An arginine that meets a methionine, an aspartate and a glutamate of the binder at once is the most distinctive residue of this site on the target, ATP synthase subunit delta from Pseudomonadota. Around it lies a mostly helical surface where lysines and arginines mix with nonpolar side chains.

The target sequence, which may be one domain of the protein, is: MPRISVVAKKYAKSIFLVARKNNNLNEVYEELNAFKQNFSSSFSHELKNPVISKNDLDKIIKEVAKKFKLGSLTTNFFASIVRNRRLNLFPEIFEEFCRMHREYQNILEVELIFASEPKKDQVEQVKMVIGKKYPDKKIATRILIKEKILGGMQIKIGSQMVDGSLKNQLDLIKKECLGVIN

The starting design, a 93-residue minibinder, is: GKEKEKIYKMIELYMDAFEILEEESEKNKELKKLFEKFVSDEFMEKLLFLDIKGLNPKEAKEFLKEFVKEAKKYEDELSDELKKIVKEIEKLL

Backbone model:
Amino acid sequence: MPRISVVAKKYAKSIFLVARKNNNLNEVYEELNAFKQNFSSSFSHELKNPVISKNDLDKIIKEVAKKFKLGSLTTNFFASIVRNRRLNLFPEIFEEFCRMHREYQNILEVELIFASEPKKDQVEQVKMVIGKKYPDKKIATRILIKEKILGGMQIKIGSQMVDGSLKNQLDLIKKECLGVIN
Amino acid sequence: GKEKEKIYKMIELYMDAFEILEEESEKNKELKKLFEKFVSDEFMEKLLFLDIKGLNPKEAKEFLKEFVKEAKKYEDELSDELKKIVKEIEKLL
Repeated sequence: MPRISVVAKKYAKSIFLVARKNNNLNEVYEELNAFKQNFSSSFSHELKNPVISKNDLDKIIKEVAKKFKLGSLTTNFFASIVRNRRLNLFPEIFEEFCRMHREYQNILEVELIFASEPKKDQVEQVKMVIGKKYPDKKIATRILIKEKILGGMQIKIGSQMVDGSLKNQLDLIKKECLGVIN
Repeated sequence: GKEKEKIYKMIELYMDAFEILEEESEKNKELKKLFEKFVSDEFMEKLLFLDIKGLNPKEAKEFLKEFVKEAKKYEDELSDELKKIVKEIEKLL
């Protein structure tokens, strides 16, 4: 397994986190993948030469963004690595980005909305119930407090509706949140 | 402008120094402490994050000043190559 430099991992983590925050991970992946298909190792090493002016590097950034129809985030990413003369790291950066992207696709984001601060074991019970339905997924929870919610708790799983079998198990937890069961 | 170009040059130099420090820290316990500070304190990610989001010269300069300050604490351990890069960054600040 080839070693990935710490710098390449840092670049990959940086672009991944910003893309995740902007909800365009798949768009960024497709743009990076298209560039990967056209990547030239020899050209990338030539760009390390300090004789190449920053003006010439800026021209290269513009041509890459135009050719691959890059969004602003991906354009800023390439601007950073080209200006830092590290385009040669792109294969390592892309490999690490893909690794994080695959791991993220195995994460199920769950938003838990409570009327008041939940008990720690209530949060763990919800994670356990959801984890049993999605055994191949890691459950990442986000807790929000909204005092005016009906029913004491609301649960959003990704952008999709909760299916019926999971609903029954979550209804038991909702009853515990309201204090009906104890 | 010319201020952003200086910052971009300093970031490039910082990346050069970081890679040398990574390699040299494998053989020097004191340099390992300096290296780990920049890795474990998420110093690199903060600098790259600023660069990717659009460069804020003032914040970037503050990060780079901190790097120079911390590197100087280990001056007796720095190779001539590392010392040269740190001095070049400081000159541009």

All structures and binding effects described here are computed, and would need experiments to confirm them. Each mutant is made from and compared with the current lead, initially the starting design.

The first mutant changes binder Tyr8 to Asp in helix 1, where the tyrosine rests against target Arg83 and hydrogen bonds to it. The replacement is predicted to destabilize the complex greatly. No reliable binding arrangement emerges, suggesting that a negative charge near the arginine cannot substitute for the ring's reach and surface.

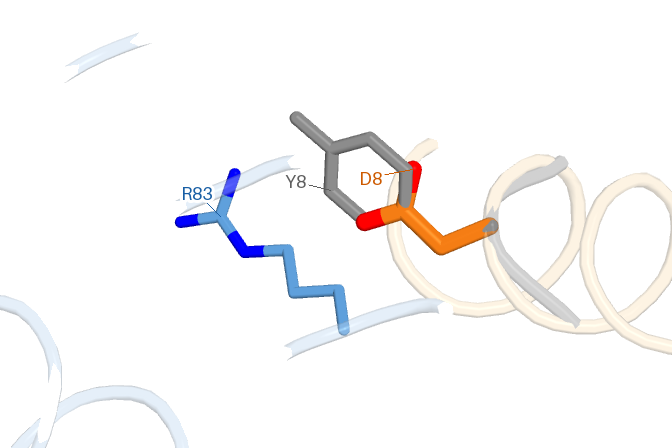
Binder Tyr8 to Asp is overlaid on the earlier design's pose near target Arg83, with the old side chain gray, the new one orange and the target residue blue. Dashes in these pictures mark polar contacts in a single prediction; the text follows the consensus of the predictions, so the two can differ.

Changing Tyr8 to Lys alters the same contact with target Arg83. This is expected to hurt severely, and the binder's placement is uncertain. Since both charges fare badly here, the likely cause is loss of the aromatic ring.

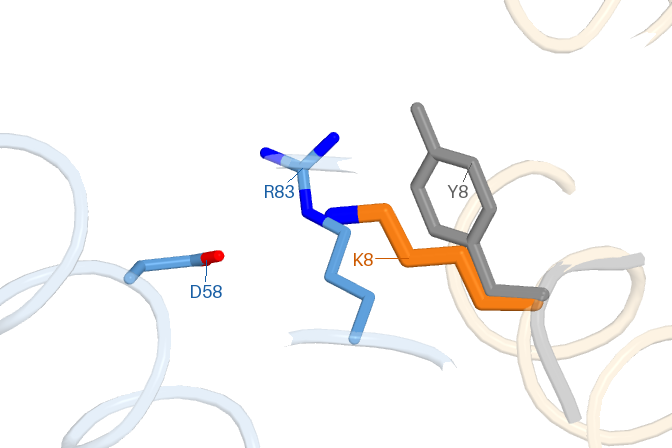
Binder Tyr8 to Lys is overlaid on the earlier pose beside target Asp58 and Arg83.

In binder helix 3, Leu48 to Tyr replaces a side chain lying against target Lys10 and Tyr11. It is predicted to be highly damaging. The model gives no dependable contacts, but the larger, more polar tyrosine may not fit the space that leucine fills.

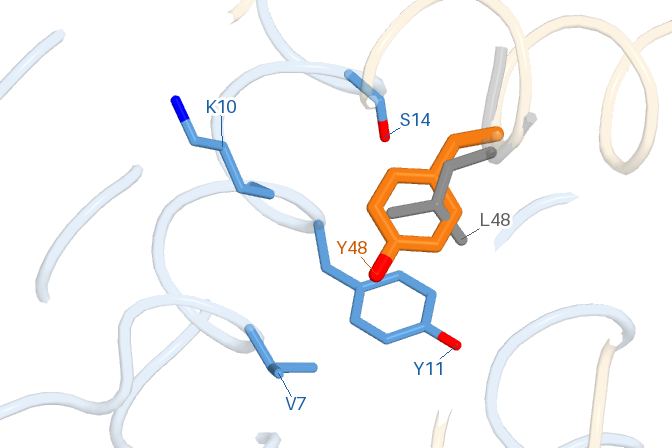
Binder Leu48 to Tyr is shown with target Val7, Lys10, Tyr11 and Ser14.

Glu12 to Lys reverses a charge in binder helix 1, where the glutamate forms salt bridges with target Lys54 and Arg85 and lies against Asn84 and Arg85. The reversal is predicted to destabilize the complex. The binder cannot be placed with certainty, plausibly because repulsion replaces attraction at this basic patch.

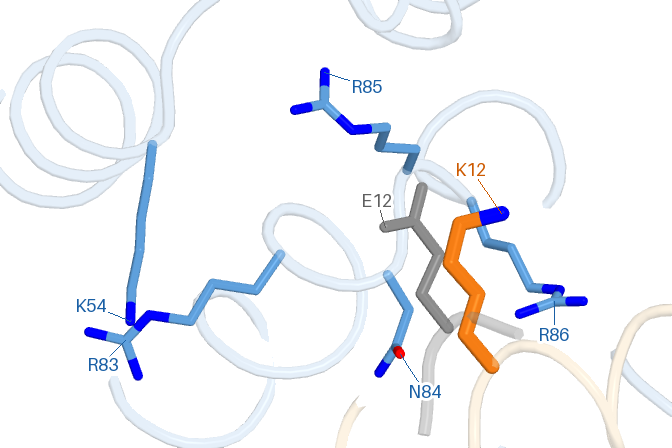
Binder Glu12 to Lys appears among target Lys54, Arg83, Asn84, Arg85 and Arg86.

Farther along that helix, Glu19 to Trp replaces a salt-bridge partner of target Arg86. The mutant is expected to hurt binding badly. Its contacts are unresolved, and either the lost charge or the bulky ring could be responsible.

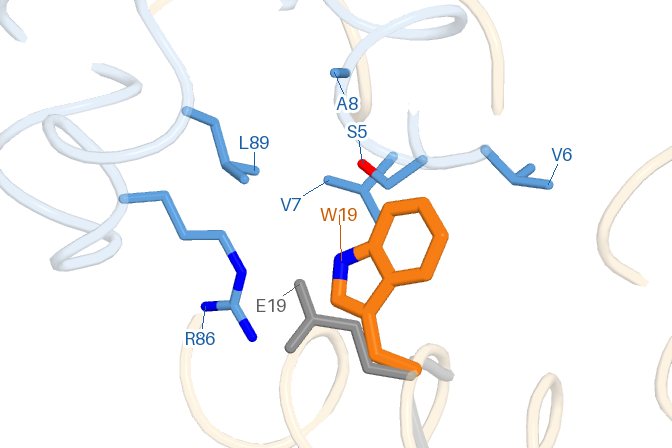
Binder Glu19 to Trp is overlaid on the earlier pose near target Val6, Val7, Arg86 and Leu89.

Met15 to Gln alters a binder helix 1 residue that touches target Val7, Tyr11 and Arg86 and makes a backbone hydrogen bond to that arginine. The prediction is a strongly destabilized complex, with no well-defined geometry. Glutamine is close to methionine in size, so its polar amide is probably what suits this largely nonpolar contact poorly.

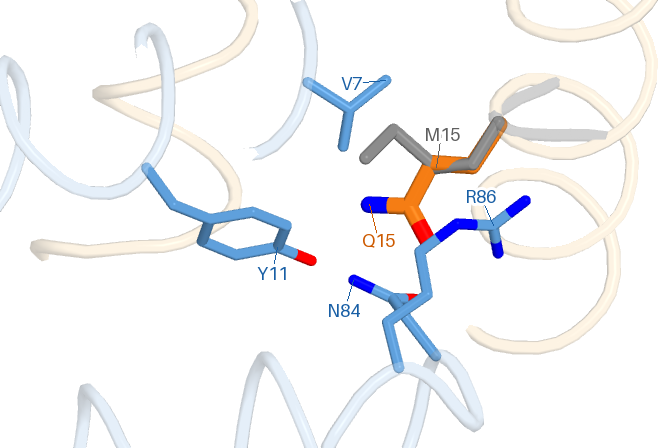
Binder Met15 to Gln is overlaid on the earlier pose with target Val7, Tyr11, Asn84 and Arg86.

In binder helix 3, Ile52 to Thr changes a residue that contacts target Ser14 and forms a backbone hydrogen bond with Asn76. This replacement is predicted to be damaging. No trustworthy arrangement results, perhaps because threonine keeps the branched shape but offers less nonpolar surface.

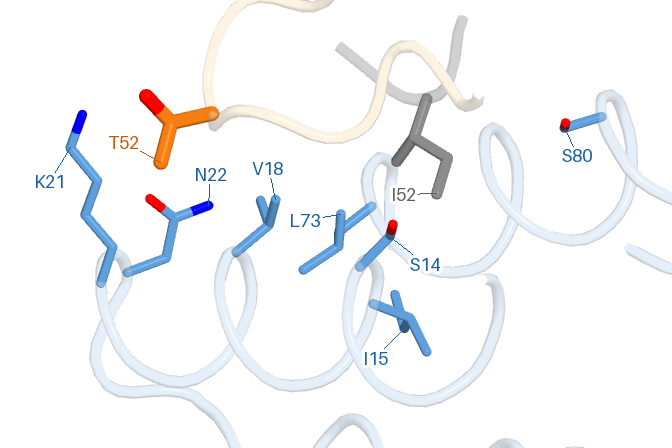
Binder Ile52 to Thr is overlaid on the earlier pose near target Ser14, Ile15, Val18, Leu73 and Ser80.

Phe49 to Ile, also in helix 3, exchanges a ring resting on target Val18 for a smaller, branched side chain. It is predicted to stabilize the complex greatly, and the mutant becomes the current lead. Ile49 touches target Ser14 as well as Val18, while binder Ile52 gains contact with target Leu73 and binder Lys53 with target Val18. Binder Tyr8 loses its hydrogen bond to target Arg83, and binder Asp51 its packing against target Ser80. The compact side chain may let helix 3 settle more snugly, outweighing those losses.

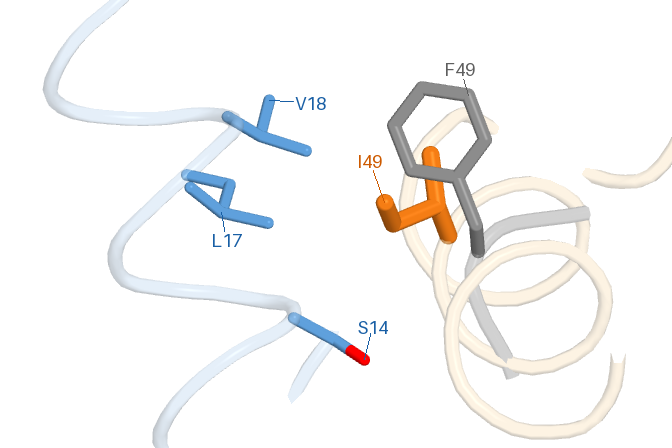
Binder Phe49 to Ile is shown against target Ser14, Leu17 and Val18.

With Ile49 carried forward, Leu48 to Val shortens the neighboring binder residue, which still contacts target Lys10 and Tyr11. This is expected to hurt greatly, and the model finds no convincing placement. With both valine and tyrosine disfavored, the position appears to need something close to leucine's size and shape.

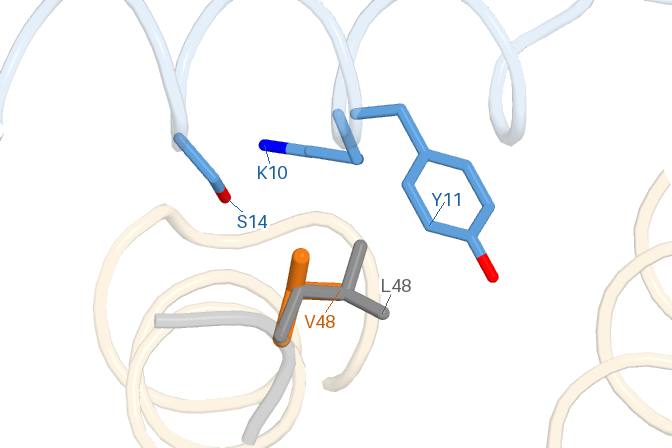
Binder Leu48 to Val is drawn with target Lys10, Tyr11 and Ser14.

Ile11 to Ser changes a binder helix 1 residue that only grazes target Asn84. The replacement is predicted to destabilize the complex. Serine's contact is equally marginal, and binder Glu12 gains a backbone hydrogen bond to target Asn84, but binder Asp41 loses its salt bridges to target Lys10 and Lys13. The effect seems indirect, perhaps arising from looser packing within the binder.

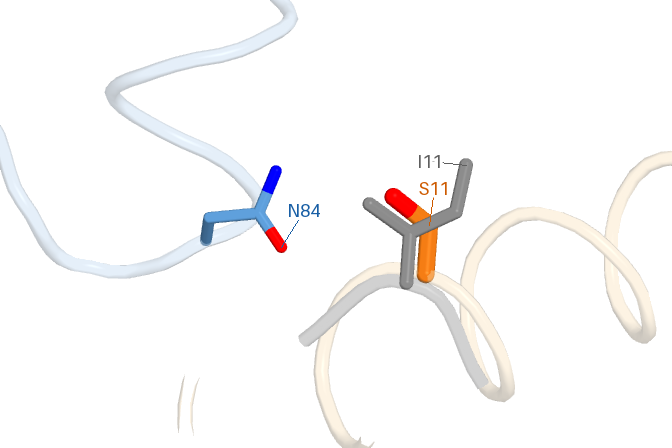
Binder Ile11 to Ser appears beside target Asn84.

In binder helix 2, Val39 to Leu enlarges a residue that makes a backbone hydrogen bond to target Lys10. This mutant is expected to hurt binding. Leucine keeps the bond and adds packing against target Val6 and Lys10, so the contacts do not explain the result.

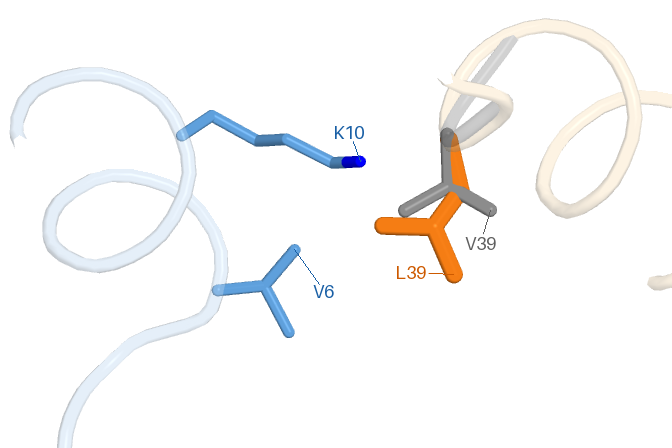
Binder Val39 to Leu is shown with target Val6 and Lys10.

Phe18 to Val removes a ring in binder helix 1 that lies over target Val6 and Val7. The replacement is predicted to be advantageous, and it joins Ile49 in the current lead. Valine makes no persistent contact with the target, so no new interaction accounts for the gain. Relief of crowding is one possibility.

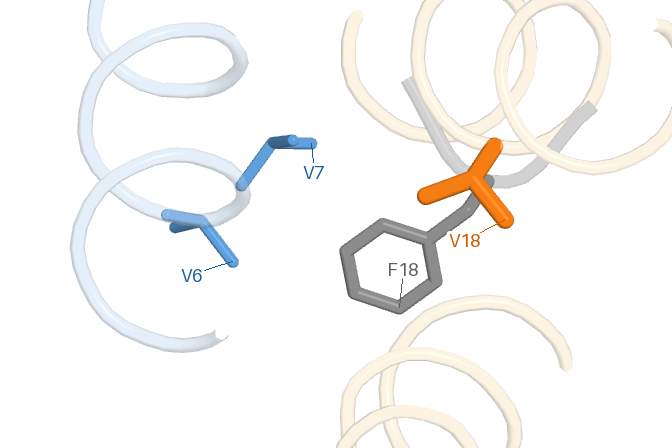
Binder Phe18 to Val is drawn near target Val6 and Val7.

On this background, binder Met15 to Ile changes the side chain touching target Val7, Tyr11 and Arg86. It is predicted to be tolerated, with essentially no change, and the current lead keeps methionine. Isoleucine retains those partners and adds target Asn84. Binder Glu19 and Glu22 reach target Val7 and Val6, respectively, while binder Ile52 leaves target Leu73. Together with the glutamine mutant, this suggests that nonpolar character matters more here than exact shape.

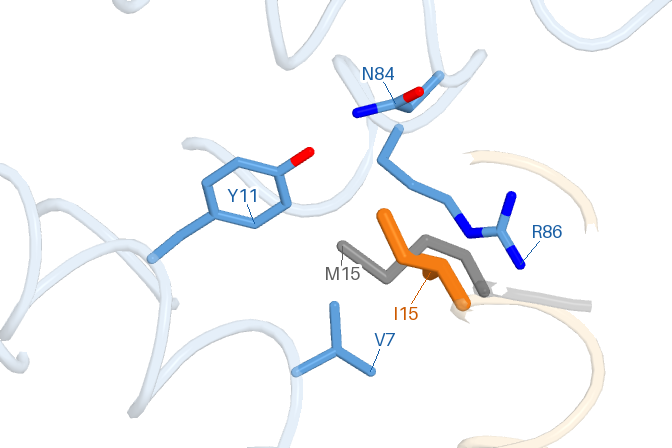
Binder Met15 to Ile appears among target Val7, Tyr11, Asn84 and Arg86.

Asp41 to Trp replaces a binder loop residue that forms salt bridges with target Lys10 and Lys13. A large destabilization is predicted. Tryptophan finds no lasting partner, and although binder Glu19 and Glu22 gain contacts around target Val6 and Val7, binder Glu12 loses its packing with target Asn84, and binder Ile52 with target Ile15 and Leu73. The aspartate's charge pairing probably helps hold the adjoining helix 3 in place.

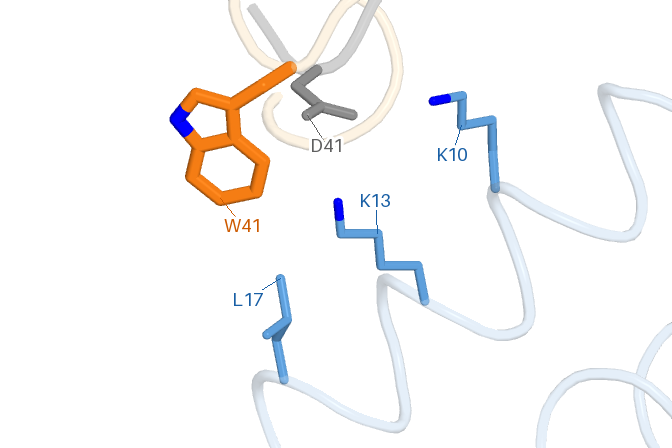
Binder Asp41 to Trp is shown with target Lys10, Lys13 and Leu17.

Glu22 to Pro alters a binder helix 1 residue that just brushes target Val6. It is expected to hurt. Proline contacts target Arg3, while binder Met15 loses touch with target Val7. Lacking the backbone amide hydrogen that a helix uses for bonding, proline may distort this part of the binder.

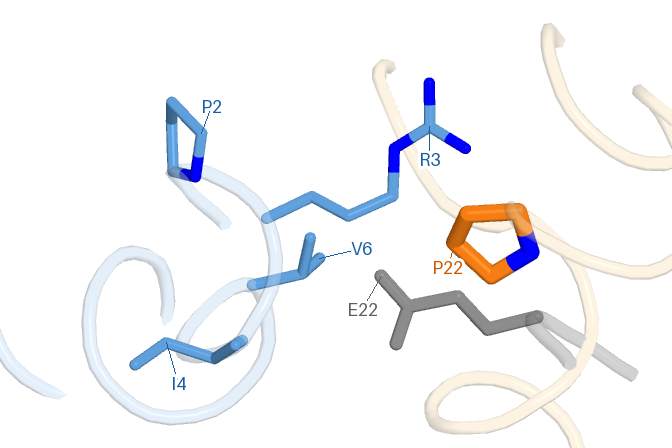
Binder Glu22 to Pro is drawn beside target Pro2, Arg3, Ile4 and Val6.

Binder Ile52 to Asn changes a residue that, in the current lead, nestles among target Ser14, Ile15, Leu73 and Phe77 and keeps its backbone hydrogen bond to Asn76. The replacement is predicted to be severely damaging. Asparagine holds no consistent contact, and the binder shifts. Its Glu22 and Asp41 gain contacts, while its Glu12, Met15 and Met44 lose packing with target Asn84, Arg86 and Val7, respectively. As with threonine, a polar group seems ill suited to this mostly hydrophobic patch.

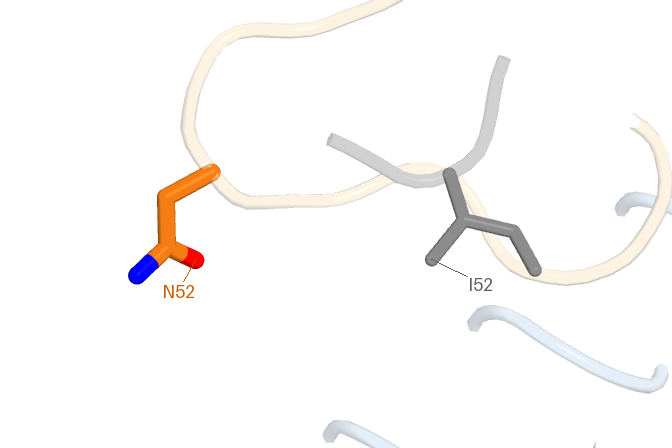
Binder Ile52 to Asn is shown with the old binder overlaid on the new pose.

In binder helix 3, Glu45 to Asp shortens a residue that lies against target Lys13 and Leu17, with a salt bridge to Lys13 and a backbone hydrogen bond to Ser14. The predicted effect is neutral, and the current lead keeps glutamate. Aspartate gives up target Leu17 and Ser14 but pairs with both Lys10 and Lys13. Binder Glu26 gains a salt bridge to target Arg3, binder Glu19 and Glu22 meet target Val7 and Val6, and binder Met15 loses target Tyr11. With the charge preserved, these exchanges appear to balance.

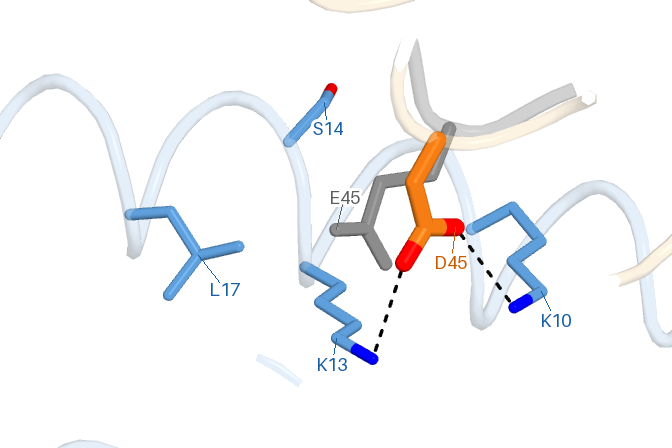
Binder Glu45 to Asp appears with target Lys10, Lys13, Ser14 and Leu17.

The best design overall combines Phe49 to Ile with Phe18 to Val. Its interface is modelled with confidence, and its complex is predicted to be far more stable than that of the starting design.

Its sequence is: GKEKEKIYKMIELYMDAVEILEEESEKNKELKKLFEKFVSDEFMEKLLILDIKGLNPKEAKEFLKEFVKEAKKYEDELSDELKKIVKEIEKLL

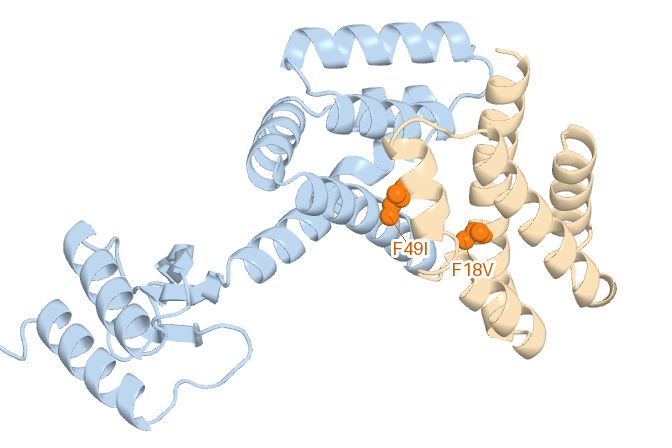
The whole final complex shows the target in pale blue and the binder in pale orange, with binder Val18 and Ile49 as orange spheres.

The predictions favor a binder that combines well-fitted nonpolar side chains with acids facing the target's basic residues. On the binder, the nonpolar contacts center on Leu48 against target Lys10 and Tyr11, Ile52 against target Ile15, Leu73 and Phe77, and methionine or isoleucine at position 15 against target Val7, Tyr11 and Arg86. Binder Tyr8 is favored beside target Arg83, apparently for its ring, since the best design lacks its hydrogen bond. Among the binder's acids, Glu12 pairs with target Lys54 and Arg85, Asp16 and Glu19 with target Arg86, Asp41 with target Lys10 and Lys13, and either acid at position 45 with target Lys13.

The predictions also prefer isoleucine at binder position 49 and valine at 18 over phenylalanine, and favor keeping Ile11 and Val39, so more contact is not always better. They argue against polar side chains at binder positions 15 and 52, charged ones at 8, resizing Leu48, trading paired acids for lysine or tryptophan, and placing proline within helix 1.